User: Which surface of ribosome-recycling factor does this 67-residue minibinder cover?

Target: MDAETLLLETEESMLKAVDFAKQEFSGVRTGKASPGLVENLDVHVSSYGSVMKLKGLAVISTPEPRLILIQPFDPSTVHDIGRAINESKLNLNPLVEGRSIRLPIPALTEERRKDLVKLVKSQAEEARVRVRGARKAAMDSAKKLKAENIVTEDGQRDLETQIQKLTDKYVKEIDELVAVKEKDIMTI

Starting binder: QDYSIDGKVLEVRIAGRWFPVELSKDVLAQALDRPPESDTEELYRLFRAQYPDNVFRIVPAEEASEQ

Expert: It covers a patch around the target's loop residue F73, taking in helical Y48, K55 and G56, strand residue V59, and the charged loop residues D74 and R99. All structures and outcomes here come from computation, not experiment. Each variant is compared with the reference, the best design so far.

User: Binder P20, on the second strand, only grazes target F73. Is P20M harmful or helpful to the complex?

Expert: Neither; it is predicted to be roughly neutral, so proline stays. Methionine also just brushes F73, which suggests the longer side chain finds little to grip.

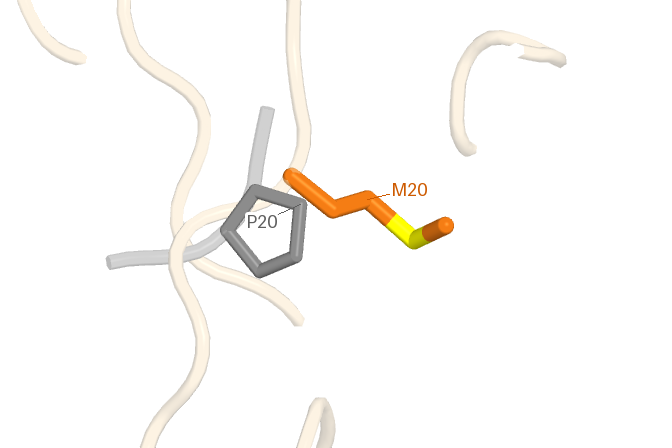
P20M, with the old side chain gray and the new one orange; target residues, otherwise blue, are too distant to be drawn. In every panel, a dashed line is a polar contact in that particular model; the description keeps to bonds found in a majority of the models.

User: Binder I14, on the first strand, rests against target Y48 and F73. Does I14L undermine what the reference does well?

Expert: No, it is predicted to build on it, and I14L enters the reference. Leucine touches the same two rings. Its branch sits farther from the backbone, which may fit them more comfortably.

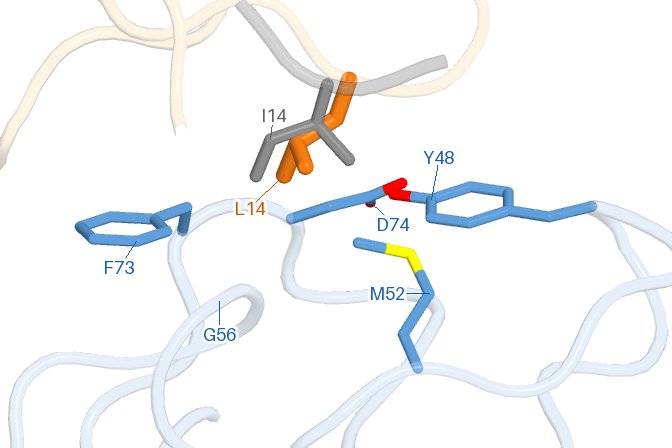
I14L, with target Y48, M52, G56, F73 and D74.

User: Binder L14 now lies against target Y48 and F73. In what direction, if any, would L14R move binding?

Expert: Downward, in the model, so leucine stays. No reliable binding arrangement emerges, probably because a charged group is costly to bury in this greasy spot.

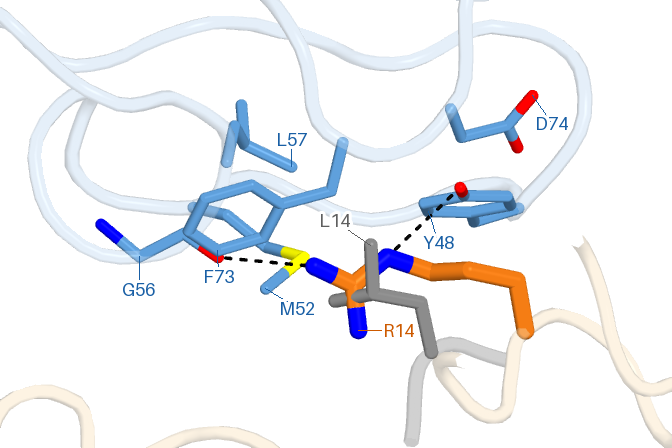
L14R, with target residues including Y48, M52 and F73.

User: Binder loop residue E22 forms a salt bridge with target R99. Is E22L likely to hurt the interaction?

Expert: Yes, it is expected to hurt, and is not kept. Leucine hardly reaches R99. Binder F47 gains contact with target F73, but that apparently fails to replace what the long polar side chain provides.

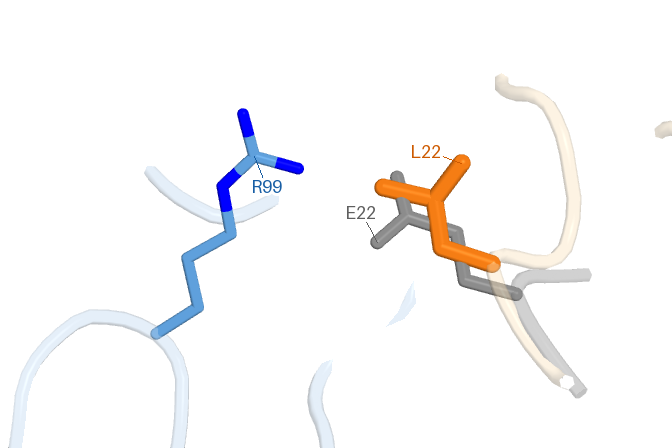
E22L, with target R99.

User: Binder Y3, in a loop, lightly touches target R99. Would skipping Y3R mean missing a better binder?

Expert: No, predicted binding is about the same, and the reference stands. Arginine makes no lasting target contact. Elsewhere, binder V27 meets target L69, while binder Q30 touches target P63 and hydrogen-bonds to the backbone of target T62, without evident net benefit.

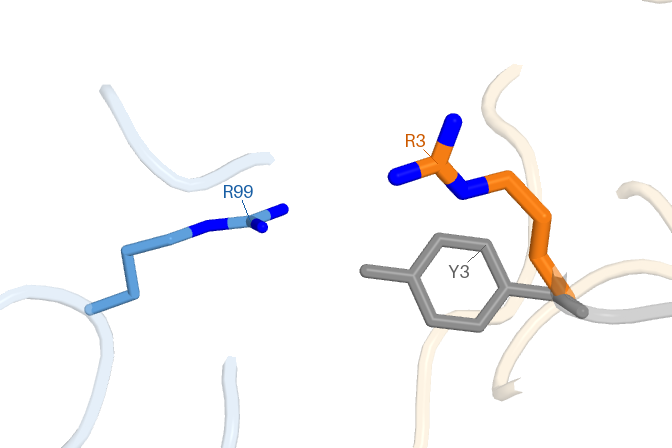
Y3R, with target R99.

User: Binder F19, on the second strand, lies against target F73 and D74. How does F19N alter recognition?

Expert: Modelled recognition is essentially unchanged, so phenylalanine stays. Asparagine only skims target Y48 and D74, and binder L14 trades target F73 for M52. Binder E22 gains a backbone-to-backbone hydrogen bond with F73 but approaches the like-charged D74. These gains and losses may cancel.

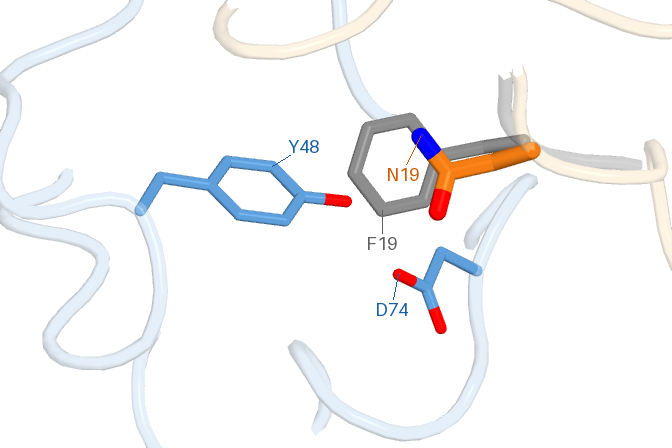
F19N, with the old binder laid onto the new pose beside target Y48 and D74.

User: Binder L43, in the second helix, has no consistent target contact. Is L43D harmful or helpful?

Expert: Very harmful, by prediction, and it is discarded. The binder has no dependable placement. Interface contacts don't explain this; perhaps leucine supports the binder's own fold, which a charged aspartate would disturb.

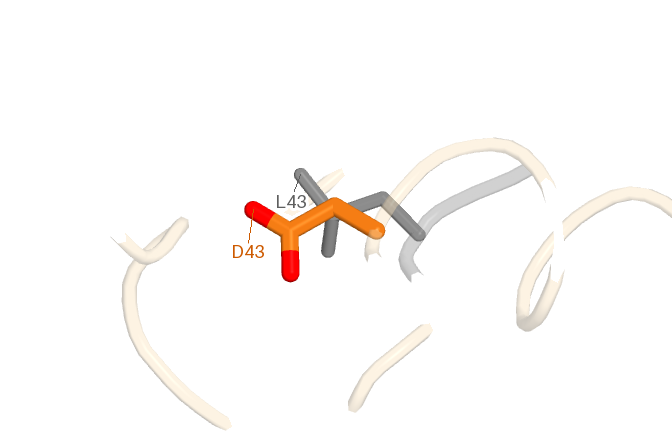
L43D, laid onto the earlier design's pose, with no target residue near enough to draw.

User: Back at binder E22 and its salt bridge to target R99, does E22K undermine the reference?

Expert: No, predicted binding keeps pace, and glutamate stays. Lysine puts a positive charge near the positive R99, while binder L23 gains contact with target Q71, and binder Q30 with target P63. These may compensate, so the salt bridge does not appear indispensable.

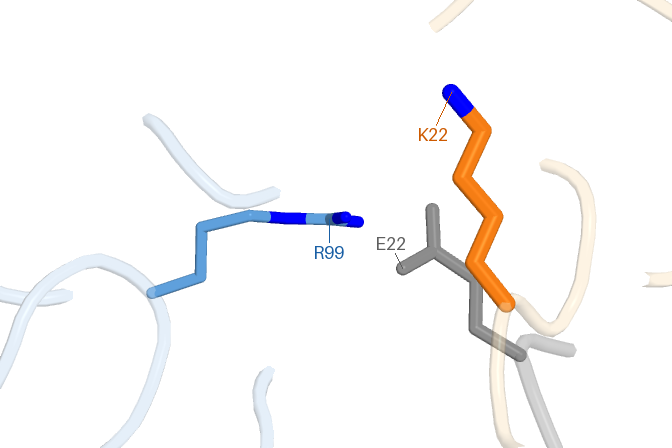
E22K, with target R99.

User: Binder loop residue N54 hydrogen-bonds to the backbone of target G56. Which way, if any, would N54D move binding?

Expert: Sharply downward in the prediction, so asparagine stays. The model finds no convincing complex. Asparagine's amide can donate a hydrogen bond to a backbone carbonyl and aspartate cannot, which, along with the added charge, may explain the loss.

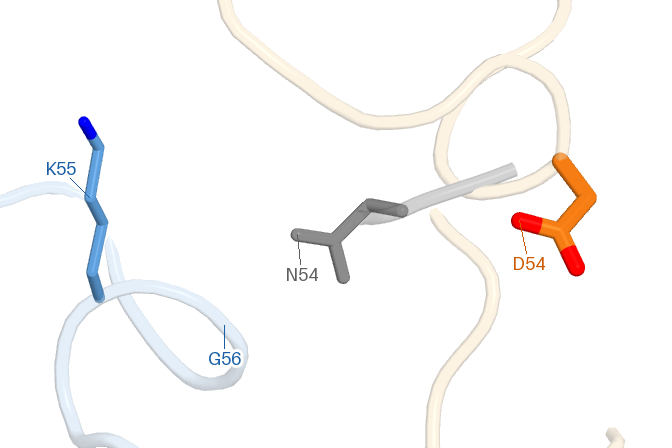
N54D, laid onto the earlier design's pose, with target K55 and G56.

User: Binder V12, on the first strand, presses against target F73. Is V12A likely to hurt the interaction?

Expert: Yes, it is predicted to hurt badly, and valine remains. The variant cannot be placed on the target with confidence. Alanine is probably too short to reach the ring, leaving a gap in the hydrophobic cluster around it.

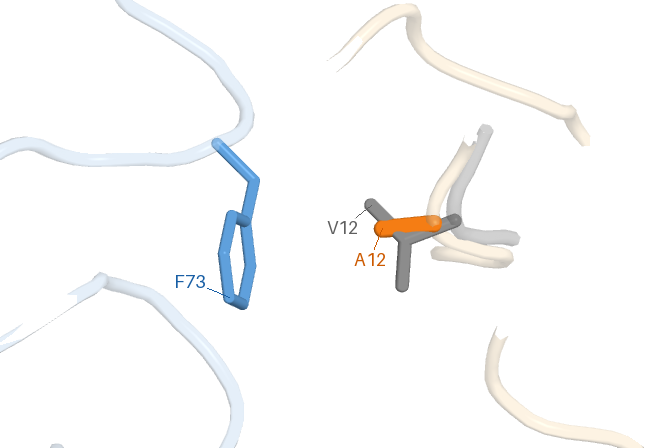
V12A, with target F73.

User: Binder A31, in the first helix, makes no regular contact with the target. Would dropping A31L from the panel mean missing a better binder?

Expert: Yes, it is predicted to bind far better, and A31L joins I14L in the reference. Leucine lightly touches target V59 and S61. It may extend the interface along that strand, though such faint contacts don't fully explain so large a gain.

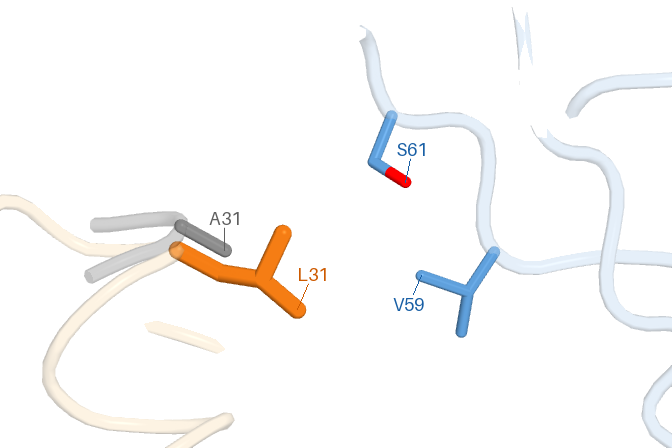
A31L, with target V59 and S61.

User: Binder L14 still sits against target Y48 and F73. How does L14V alter recognition?

Expert: Modelled recognition becomes much worse, so leucine is retained. Valine touches both rings too, so the contacts alone don't explain the drop. It is shorter and, like isoleucine, branches next to the backbone, which may give a poorer fit.

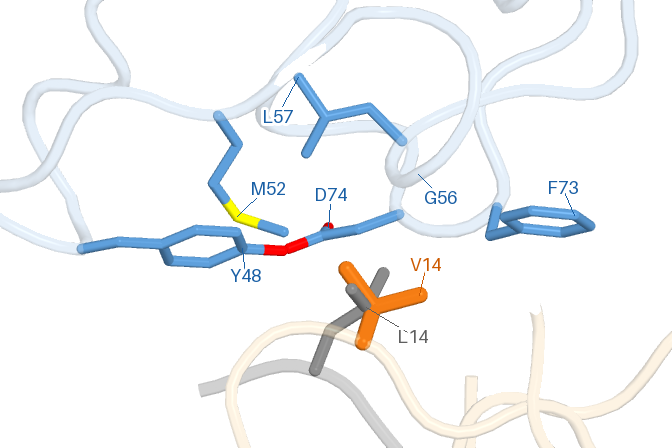
L14V, with target residues including Y48, M52 and F73.

User: Binder E22 pairs with target R99 in this reference too. Is E22A harmful or helpful?

Expert: It is computed to be very harmful, and is set aside. The salt bridge is gone, and alanine merely grazes target Q71. Since lysine is tolerated in the earlier reference, the loss of length and polarity may matter alongside the charge.

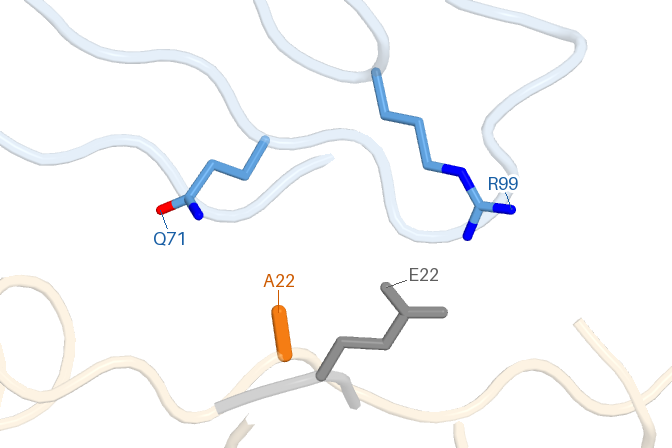
E22A, with target Q71 and R99.

User: Does E22R, at that same partner of target R99, undermine what the reference does well?

Expert: Yes, predicted binding declines, and glutamate stays. Arginine sits near the like-charged R99, while binder Q30 settles against target T62 and hydrogen-bonds to its side chain and backbone. Repulsion may outweigh those gains, but charge alone cannot explain why arginine loses ground where lysine does not; their other contacts and their references differ.

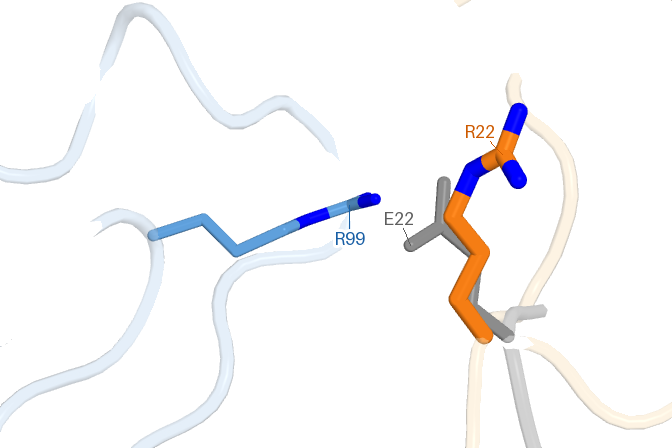
E22R, with target R99.

User: Returning to binder L14, between target Y48 and F73, in what direction would L14K move binding, if at all?

Expert: Steeply downward, by prediction, so the reference stands. No trustworthy bound structure appears. As with arginine here, the likely cause is a charge placed against a hydrophobic surface.

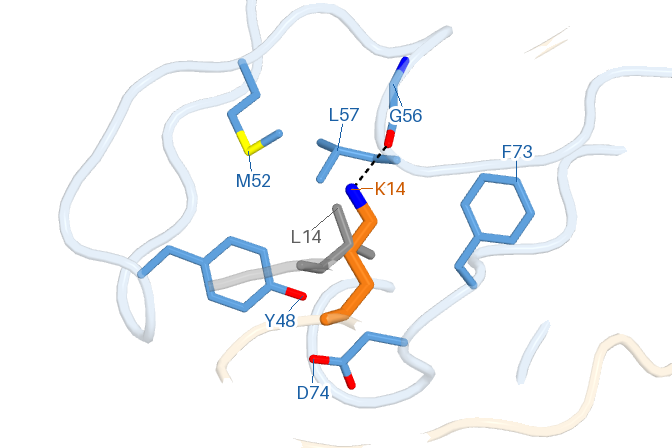
L14K, with target residues including Y48, M52 and F73.

User: Binder loop residue A15 rests on target Y48. Is A15L likely to hurt the interaction?

Expert: Yes, a large loss is expected, so alanine stays. The new leucine still contacts Y48, but binder L14 no longer does. The extra bulk probably crowds its neighbour away from the ring.

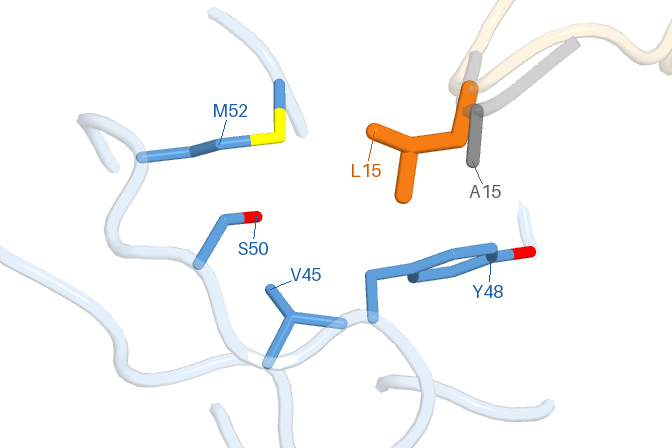
A15L, with target V45, Y48, S50 and M52.

User: Binder loop residue Y51 leans on target K55 and F73. Would leaving out Y51W mean missing a better binder?

Expert: No, predicted binding falls greatly, and the edit is dropped. The model cannot settle on a complex. Tryptophan's rigid double ring may be too broad for the space beside K55 and F73.

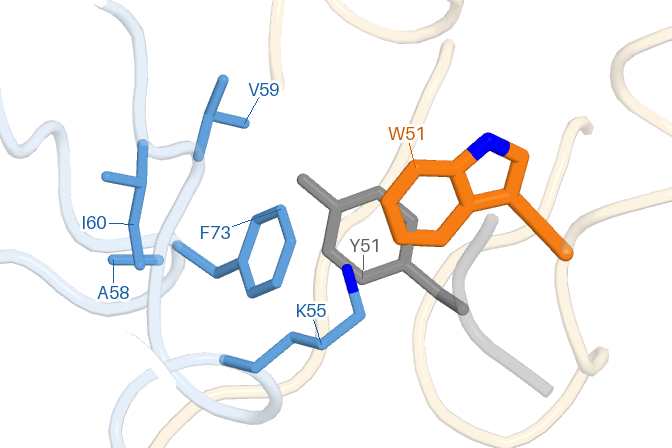
Y51W, laid onto the earlier design's pose, with target residues including K55, V59 and F73.

User: With that tyrosine still against target K55 and F73, how does Y51R alter recognition?

Expert: Modelled recognition improves, and Y51R enters the reference. Arginine keeps the K55 contact despite their like charges, but gives up F73. Binder L14 gains target M52, and binder L31 now rests properly on target V59 and S61. A slimmer, flexible side chain may let the binder seat more closely elsewhere.

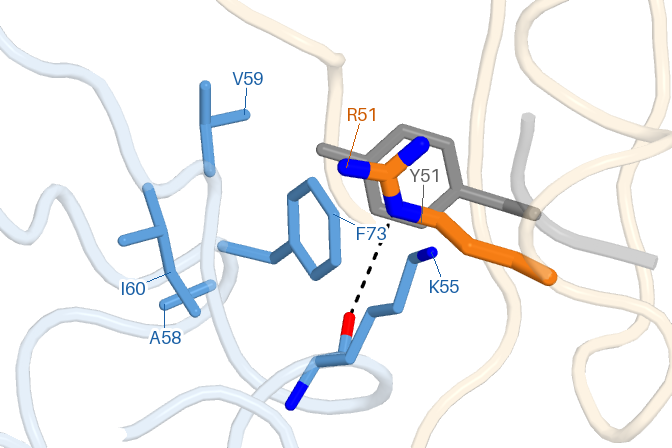
Y51R, with target residues including K55, V59 and F73.

User: Which design comes out best overall?

Expert: The one carrying I14L, A31L and Y51R. It is predicted to bind far better than the start, with a confidently modelled interface.

Final binder: QDYSIDGKVLEVRLAGRWFPVELSKDVLAQLLDRPPESDTEELYRLFRAQRPDNVFRIVPAEEASEQ

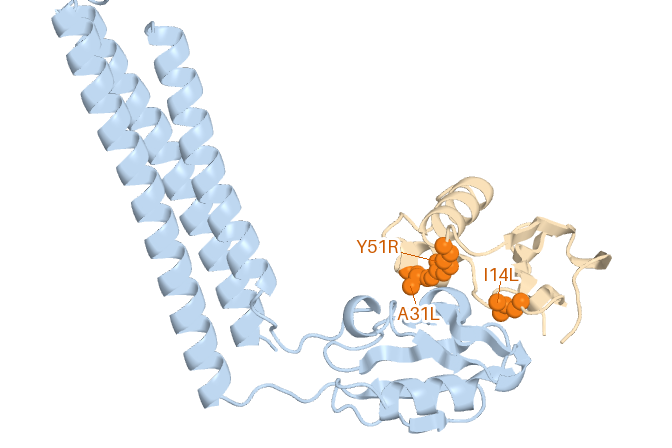
The whole final complex, with the target pale blue, the binder pale orange and the side chains that differ from the start as orange spheres.

User: What does this target want from a binder?

Expert: The predictions favor a closely fitted hydrophobic cluster around target F73 and Y48. On the binder, that means valine over alanine at 12, leucine over isoleucine or valine at 14, and a small alanine at 15. Binder F19, V21 and F47 also surround F73, though F19 can give way to asparagine. Target V59 offers a second patch, covered by binder L23, F47 and L31, with leucine strongly preferred to alanine at 31.

Among the binder's polar positions, they favor asparagine at 54 for the backbone of target G56, and flexible arginine at 51 beside target K55. Glutamate at 22 pairs with target R99; lysine is tolerated there, but leucine, alanine and arginine fare worse. The final model also has a salt bridge from binder R17 to target D74 and a hydrogen bond from the backbone of binder Q50 to K55, neither probed by an edit.

The predictions argue against positive charge at binder position 14, extra bulk at 15, tryptophan at 51, and aspartate at 54 or 43, even though 43 has no lasting contact with the target.